The target is a C-type lectin domain of mouse macrophage mannose receptor 1. The site is a helix with its neighbouring strands and loops, and the binder is a nanobody of 116 residues. Every structure and change in binding described here comes from computation, and none has been observed in an experiment.

Target sequence: KTSMCFKLYAKGKHEKKTWFESRDFCKAIGGELASIKSKDEQQVIWRLITSSGSYHELFWLGLTYGSPSEGFTWSDGSPVSYENWAYGEPNNYQNVEYCGELKGDPGMSWNDINCEHLNNWICQ

Starting binder: QLQLVESGGGLVQAGGSMRLSCAASGSISGYPMGWHRQAPGKQRELVAAINNGYTYYDDSVKGRFTISRDNTKNTVYLQMNSLKVEDTAVYYCARLGPYGRGGNYWGQGTQVTVSS

Predicted structure:
């Protein structure tokens, strides 16, 4: 497994998507919502954010809350082992449709939020 | 090498319908397929995509265009309804490659012209 290729979708207000719409978009073009499974992958995405001028933007990742027993998982079906949650996150993990977003700043921290929020997104 | 050949384009009046076909020289089963278009002076843009039951439509065509496929005939379709002059473009069928890795296979394109 070599390094993953990622594509940022930083959109204007009316072109942003829910987590579900973003997932379906990525899958329709043969990809998936992005997972960040290592510090190296995090750094690749950071460089894309800086080179595209998307600093301070928020992006859907493939993070979704399945159940109390499973917690957050990646939309590709793999477990979440590498984590970069913001301090105090995740804080909405109980029994609701929560999804994970990435802050496009040097910390590259994750936050859980209602999956129906409209956001930018990242495919892999 | 895989070849994709589009057909079904031509001249149509606004409000009309047209169905594009894309015949592949080999199996397309299991591959994401898409239709792109390029209007004069514009960049080529993805119009619709289909993969494993998931579909995507550009906002400008959502509700008017339908992508479908028949894997037994190695063919992809684009049904275009309620056509507008703004839909005038060369339409390209593509087998989409892995994200960021290149490898799209493109057809030659078929012209669609929508007149008022």
């Amino acid at each position: 497994k070599t390094s993953m290729c990622f594509k940022l979708y930083a959109k204007g207000k009316h072109e942003k998507k829910t987590w579900f719409e973003s997932r379906d978009f990525c899958k329709a073009i043969g990809g998936e919502l992005a997972s960040i499974k290592s510090k190296d992958e995090q750094q690749v995405i950071w460089r894309l954010i800086t080179s595209s001028g998307s600093y301070h933007e928020l992006f859907w990742l493939g993070l979704t809350y399945g159940s109390p027993s499973e917690g957050f998982t990646w939309s590709d079906g793999s477990p979440v082992s590498y984590e970069n949650w913001a301090y105090g996150e995740p804080n909405n993990y109980q029994n609701v449709e929560y999804c994970g977003e990435l802050k496009g700043d040097p910390g590259m921290s994750w936050n859980d939020i209602n999956c129906e929020h409209l956001n930018n997104w990242i495919c892999q | 090498q895989l070849q994709l050949v589009e057909s079904g384009g031509g001249l149509v009046q606004a409000g009309g319908s047209m169905r594009l076909s894309c015949a592949a020289s080999g199996s397309i089963s299991g591959y994401p397929m898409g239709w792109h278009r390029q209007a004069p002076g514009k960049q080529r843009e993805l119009v619709a995509a289909i993969n494993n039951g998931y579909t995507y439509y550009d906002d400008s065509v959502k509700g008017r265009f339908t992508i479908s496929r028949d894997n037994t005939k190695n063919t992809v379709y684009l049904q275009m309804n309620s056509l507008k002059v703004e839909d005038t473009a060369v339409y390209y069928c593509a087998r989409l490659g892995p994200y960021g890795r290149g490898g799209n296979y493109w057809g030659q394109g078929t012209q669609v012209t929508v007149s008022s």

Numbering runs sequentially along each chain, with no antibody scheme applied. The target helix presents D24, F25, K27, A28 and I29, followed by G30 and G31 in a loop. Beside it lies a patch formed by C5, F6, K7, Y9, C123 and Q124.

The starting binder meets the helix with P32 from its CDR1 loop, A49, N51, Y54 and Y56 from CDR2, and L96 and Y99 from CDR3. Its Y99 and R101 reach the adjacent patch. Each mutant is made from and compared with the parent sequence, meaning the best design up to that point.

## Mutant 1: positions 32, 49 and 54

What happens with P to L at position 32, A to V at position 49 and Y to F at position 54? The mutant is predicted to bind far worse, and the parent sequence stays.

Binder P32 rests on target I29 and G30, A49 on A28, and Y54 on D24, K27 and A28. Larger side chains at 32 and 49 may crowd the helix, while F54 lacks a hydroxyl near charged residues. The mutant has no reliable pose to test either idea.

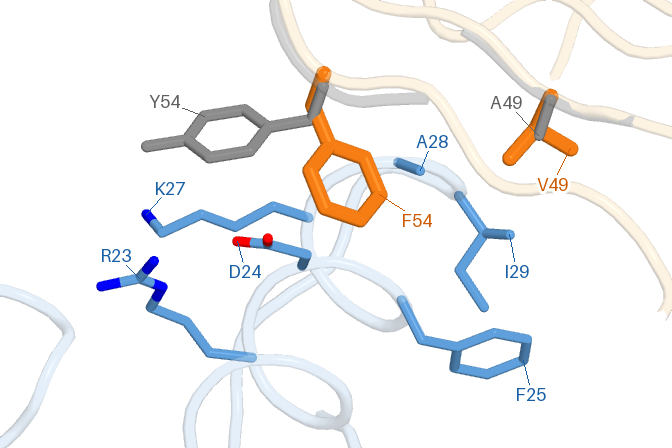
Binder edits Y to F at 54 and A to V at 49 are overlaid on the parent's pose near target D24, K27 and A28, with old side chains gray, new ones orange and target residues blue. Throughout, dashed lines are the polar contacts of just the one model drawn; the text follows the consensus of the predictions, so the two can differ.

## Mutant 2: position 101

How does R to A at position 101 fare? It is predicted to be beneficial, and this mutant becomes the parent sequence.

Binder R101 in CDR3 lies against target C5, whereas alanine makes no lasting contact. Losing a contact does not itself explain a gain, but a long, positive side chain may be poorly suited to a patch containing target K7. In the new parent, binder Y99 hydrogen-bonds to target Y9.

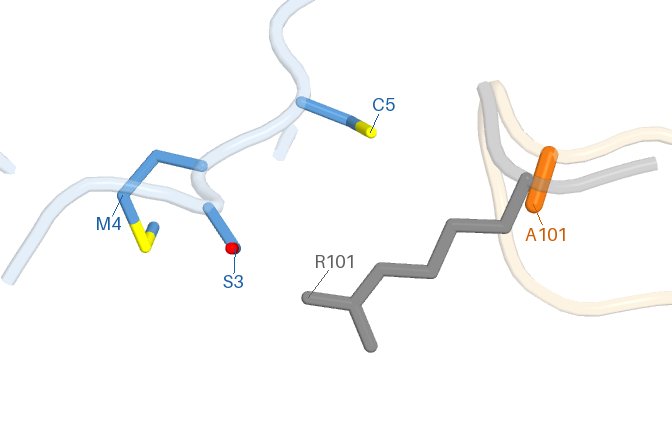
Binder edit R to A at 101 is shown beside target S3, M4 and C5.

## Mutant 3: positions 52, 53 and 99

What follows from N to S at position 52, G to R at position 53 and Y to R at position 99? The combination ranks far lower and is dropped.

Binder N52 and G53 have no steady target contact, but Y99 touches target K7, Y9, I29, C123 and Q124. Arginine at 99 could be repelled by K7, and replacing glycine could strain CDR2. Both are guesses, since the mutant cannot be placed with confidence.

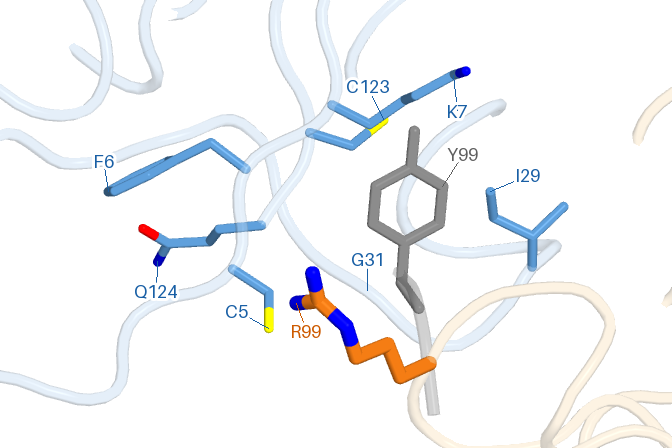
Binder edit Y to R at 99 is overlaid on the parent's pose near target K7, I29 and Q124.

## Mutant 4: positions 50, 54 and 56

How does CDR2 respond to I to Y at position 50, Y to D at position 54 and Y to L at position 56? These edits are predicted to diminish binding sharply, and none is kept.

Binder I50 only grazes target A28, while Y54 covers K27 and A28 and Y56 meets F25. The new arrangement is uncertain, but two aromatic contacts are replaced, and aspartate may bring negative charge too close to target D24.

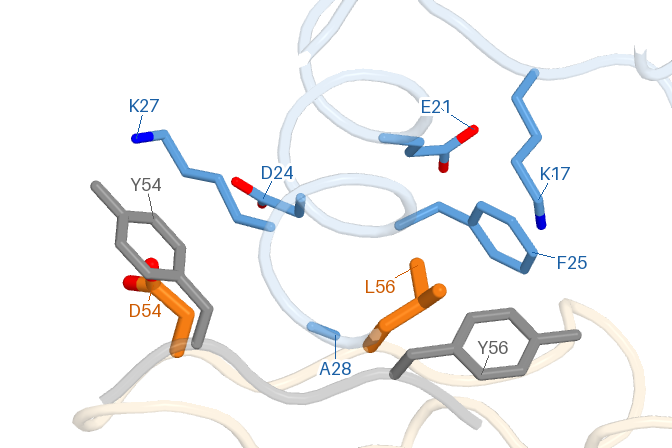
Binder edits Y to D at 54 and Y to L at 56 appear with target D24, F25, K27 and A28.

## Mutant 5: positions 32, 54 and 99

What about P to A at position 32, Y to R at position 54 and Y to H at position 99? Together they are predicted to be strongly deleterious, so the parent sequence stands.

The edits alter the binder's contacts with target I29 and G30, with K27 and A28, and with the patch around Y9. Arginine beside target K27 is a plausible liability, but no dependable pose emerges and no single edit can be blamed.

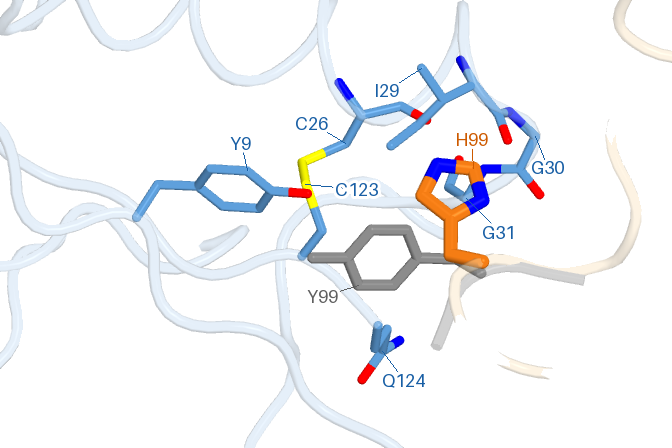
Binder edit Y to H at 99 is overlaid on the parent's pose near target Y9, I29 and C123.

## Mutant 6: positions 32 and 56

Where do P to N at position 32 and Y to V at position 56 leave the design? It ranks far lower, and both edits are discarded.

Binder P32 offers a nonpolar ring to target I29, and Y56 an aromatic one to F25. Asparagine may be too polar for the first contact and valine too short for the second, though the mutant's placement is unresolved.

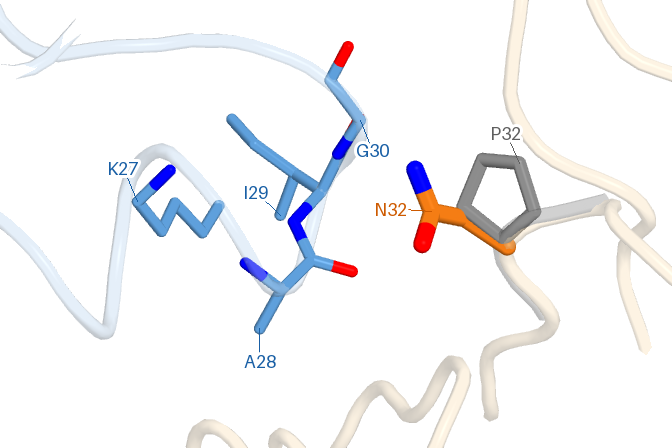
Binder edit P to N at 32 is overlaid on the parent's pose beside target I29 and G30.

## Mutant 7: positions 54 and 99

What is the effect of Y to N at position 54 with Y to H at position 99? The pair is predicted to diminish binding greatly and is set aside.

Binder Y54 lies on target K27 and A28, and Y99 spans from I29 to the adjacent patch. Smaller, more polar side chains would probably cover these surfaces less well. No trustworthy new contacts can be assigned.

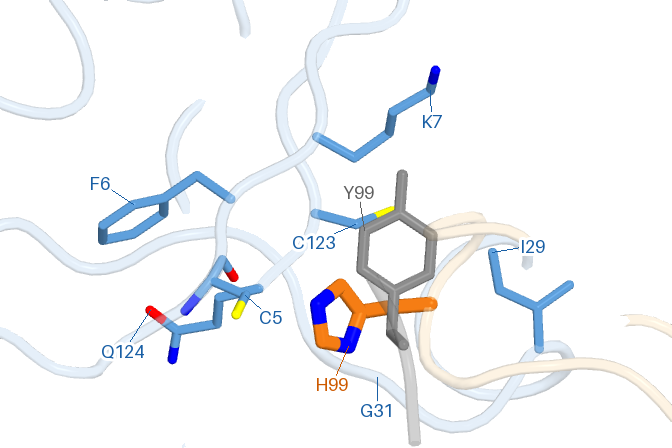
Binder edit Y to H at 99 is shown with target K7, I29, C123 and Q124.

## Mutant 8: positions 32, 51 and 99

How do P to Y at position 32, N to D at position 51 and Y to S at position 99 compare with the parent sequence? The mutant is predicted to bind much worse and does not replace it.

Binder N51 hydrogen-bonds to the backbone of target K27. If its amide is the donor, aspartate cannot do that job. The other edits add bulk by target I29 and G30 and remove the ring reaching Y9. Without a settled pose, these possible costs remain entangled.

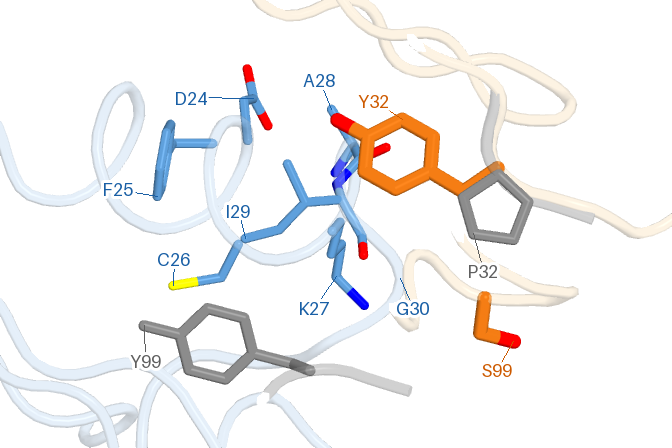
Binder edits Y to S at 99 and P to Y at 32 are overlaid on the parent's pose near target A28, I29 and G30.

## Mutant 9: position 32

What does P to Y at position 32 do alone? It is predicted to be highly deleterious and is not retained.

Binder P32 sits against target I29 and G30, and with tyrosine there the model finds no convincing complex. The likely reason is too little room for a large ring at the end of the helix. This edit could be enough to account for mutant 8.

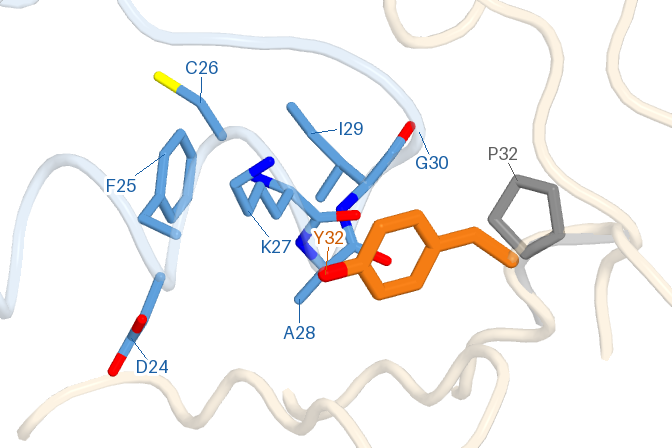
Binder edit P to Y at 32 is overlaid on the parent's pose beside target K27, A28, I29 and G30.

## Mutant 10: positions 51, 54 and 56

What comes of N to L at position 51, Y to L at position 54 and Y to F at position 56? This mutant ranks far lower, leaving the parent sequence in place.

Each edit removes a polar group from CDR2 where it faces target F25, K27 and A28. Leucine at 51 has no side-chain hydrogen bond to offer the K27 backbone. That loss may matter, but it is not isolated and the new geometry is unclear.

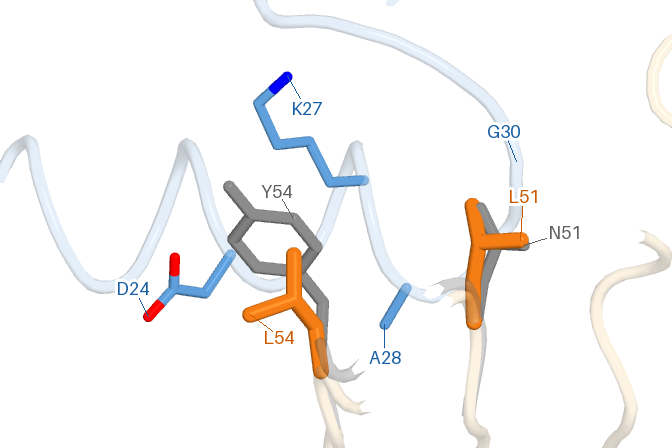
Binder edits N to L at 51 and Y to L at 54 are overlaid on the parent's pose near target D24, K27 and A28.

## Mutant 11: positions 31, 101 and 104

How do Y to F at position 31, A to R at position 101 and N to Y at position 104 turn out? They are predicted to diminish binding severely and are left behind.

None of these binder positions, 31 in CDR1 and the others in CDR3, steadily touches the target in the parent sequence. Restoring arginine reverses an earlier gain, yet the starting binder has a defined pose with it and this mutant does not. The contacts do not explain so large a drop.

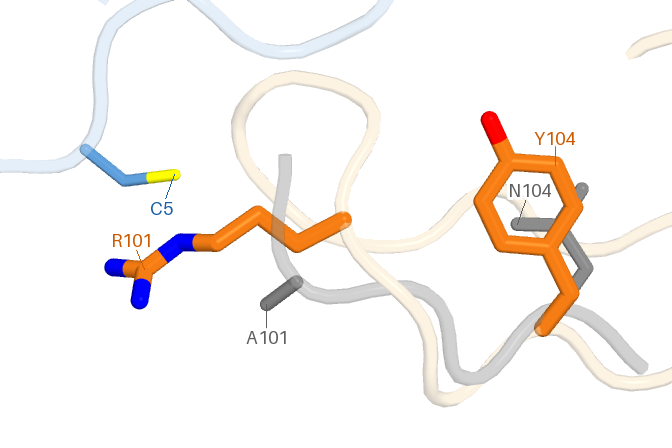
Binder edits A to R at 101 and N to Y at 104 appear with target C5.

## Mutant 12: positions 54 and 56

What results from Y to F at position 54 and Y to R at position 56? The design is predicted to bind far worse, and neither edit carries forward.

Binder F54 retains a ring for target K27 and A28 but loses the hydroxyl, while R56 offers a charged group to target F25 in place of a ring. The second looks more disruptive chemically, although no reliable pose confirms it.

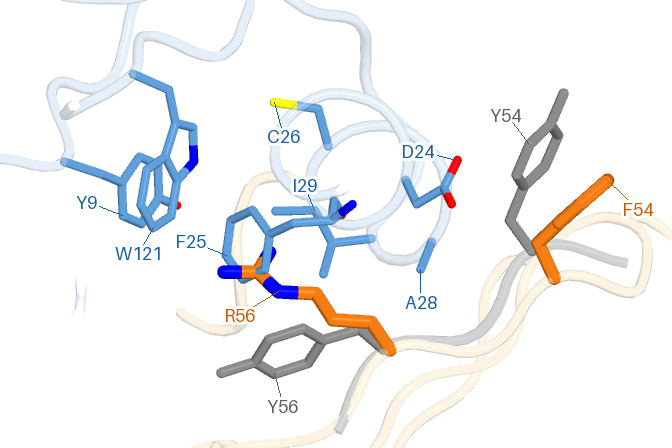
Binder edits Y to F at 54 and Y to R at 56 are overlaid on the parent's pose near target D24, F25 and A28.

## Mutant 13: positions 99, 101 and 103

How does CDR3 respond to Y to G at position 99, A to M at position 101 and G to A at position 103? The edits are predicted to boost binding, and all three enter the parent sequence.

The broad contacts of binder Y99, including its hydrogen bond to target Y9, give way to a backbone-to-backbone hydrogen bond between G99 and target I29. Binder M101 settles against target C5, F6 and Q124, where alanine made no steady contact. Position 103 still makes none.

Glycine may let the loop approach the helix while flexible, uncharged methionine takes over part of the patch. That would distinguish this mutant from earlier replacements of Y99, but the gain belongs to the set.

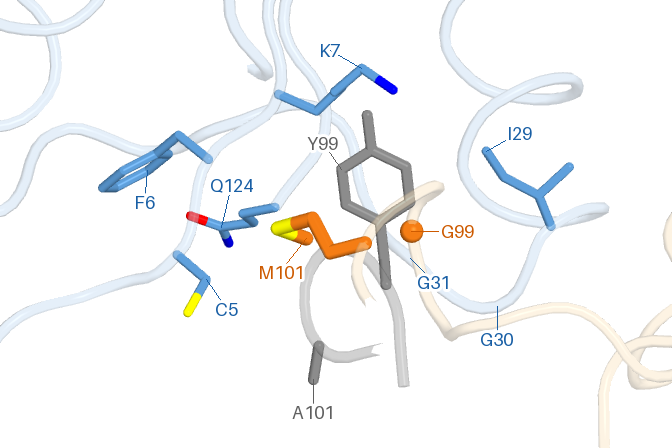
Binder edits Y to G at 99 and A to M at 101 are shown with target C5, F6, I29 and Q124.

## Mutant 14: positions 32 and 50

What happens with P to A at position 32 and I to M at position 50? The mutant ranks higher and becomes the parent sequence.

Binder A32 keeps proline's contact with target I29 but gives up G30. M50, like isoleucine, only brushes target A28, and elsewhere binder M101 gains contact with target K7. A small adjustment in fit may be responsible, with neither edit isolated. Alanine at 32 also appears in mutant 5, so the accompanying residues evidently matter.

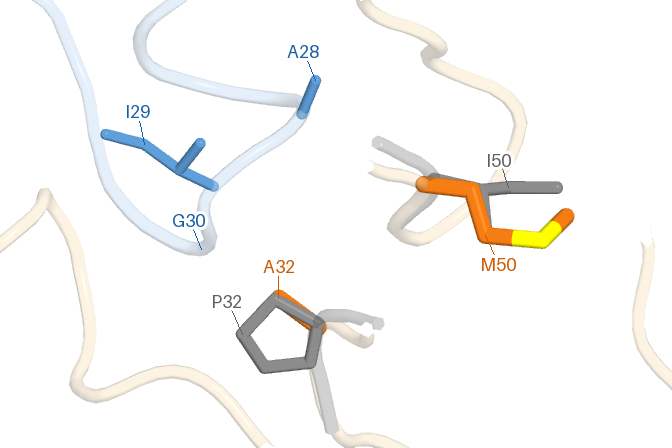
Binder edits P to A at 32 and I to M at 50 appear beside target A28, I29 and G30.

## Mutant 15: positions 32, 49 and 56

What about A to V at position 32, A to Y at position 49 and Y to L at position 56? The set is predicted to be strongly deleterious and is dropped.

Binder A32 and A49 touch target I29 and A28 respectively, and their small size suggests a close approach that extra bulk would obstruct. Leucine also removes the aromatic partner of target F25. The mutant's own contacts cannot be established.

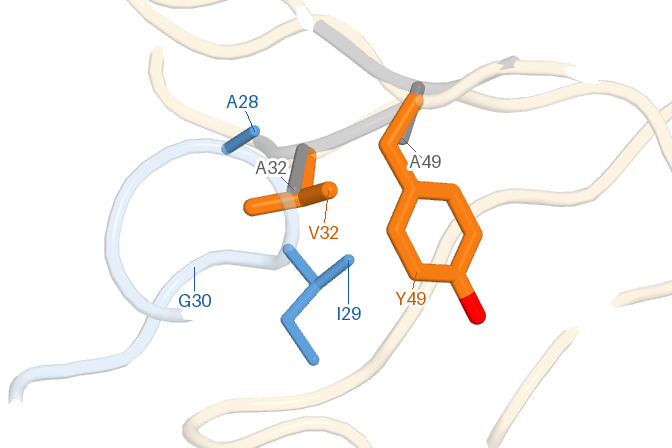
Binder edits A to V at 32 and A to Y at 49 are overlaid on the parent's pose near target A28, I29 and G30.

## Mutant 16: positions 96, 99 and 101

Where do L to Y at position 96, G to H at position 99 and M to G at position 101 lead? The mutant ranks far lower, so the parent sequence remains.

Binder Y96 still meets target I29, but H99 loses the backbone hydrogen bond and merely skims target G30, G31 and Q124. G101 gives up methionine's contacts with target C5, F6, K7 and Q124.

The binder also seems to shift: its L46 gains target F25, its Y56 gains K17, and its Y54 loses D24. The new contacts apparently fail to repay the losses in CDR3.

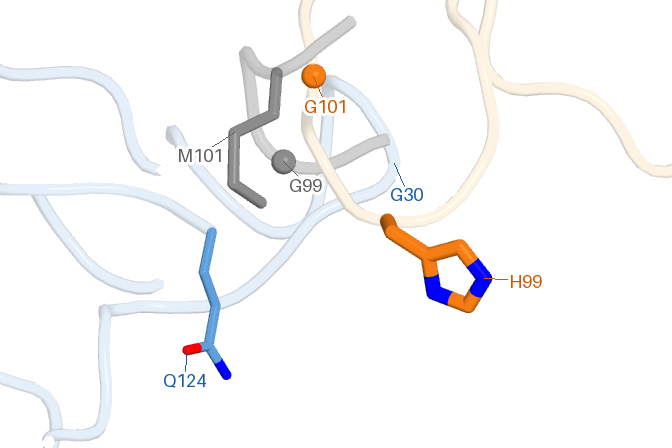
Binder edits G to H at 99 and M to G at 101 are shown near target G30 and Q124, with the parent overlaid on the mutant's pose.

## Mutant 17: positions 49, 96 and 99

How do A to F at position 49, L to W at position 96 and G to W at position 99 fare? The mutant is predicted to bind much worse and is not kept.

In the parent sequence, binder A49 touches target A28, while L96 and the backbone of G99 engage I29. Three large rings probably cannot fit around these adjacent helix residues, though there is no firm pose to show a clash.

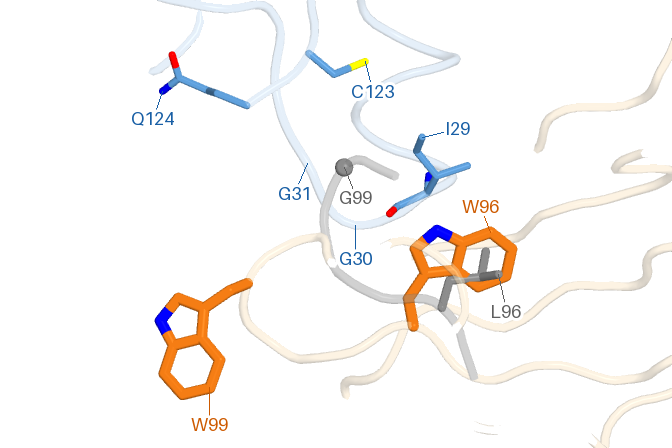
Binder edits G to W at 99 and L to W at 96 are overlaid on the parent's pose near target I29, G30 and Q124.

## What this target wants

The best design is mutant 14, which carries A32, M50, G99, M101 and A103. It ranks far higher than the starting binder, and its predicted interface is moderately confident.

Final binder: QLQLVESGGGLVQAGGSMRLSCAASGSISGYAMGWHRQAPGKQRELVAAMNNGYTYYDDSVKGRFTISRDNTKNTVYLQMNSLKVEDTAVYYCARLGPGGMGANYWGQGTQVTVSS

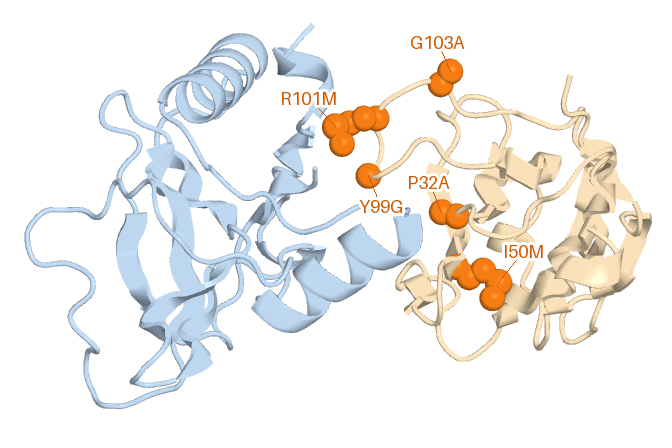
The whole final complex shows the target in pale blue and the binder in pale orange, with side chains that differ from the start as orange spheres.

The predictions favor a close fit around target A28 and I29, with small side chains at binder positions 32 and 49 and leucine at 96. In CDR2 they favor keeping N51 for its hydrogen bond to the target K27 backbone, Y54 against target D24, K27 and A28, and Y56 against F25. These CDR2 positions change only in combinations, so their individual importance is inferred.

In CDR3, the favored arrangement pairs glycine at 99, bonded to the backbone of target I29, with methionine at 101 across target C5, F6, K7 and Q124.

Single edits argue against tyrosine at binder position 32 and arginine at 101. Less directly, the predictions discourage adding bulk against the helix, replacing the CDR2 tyrosines at 54 and 56, and removing Y99 without another side chain to cover the adjacent patch.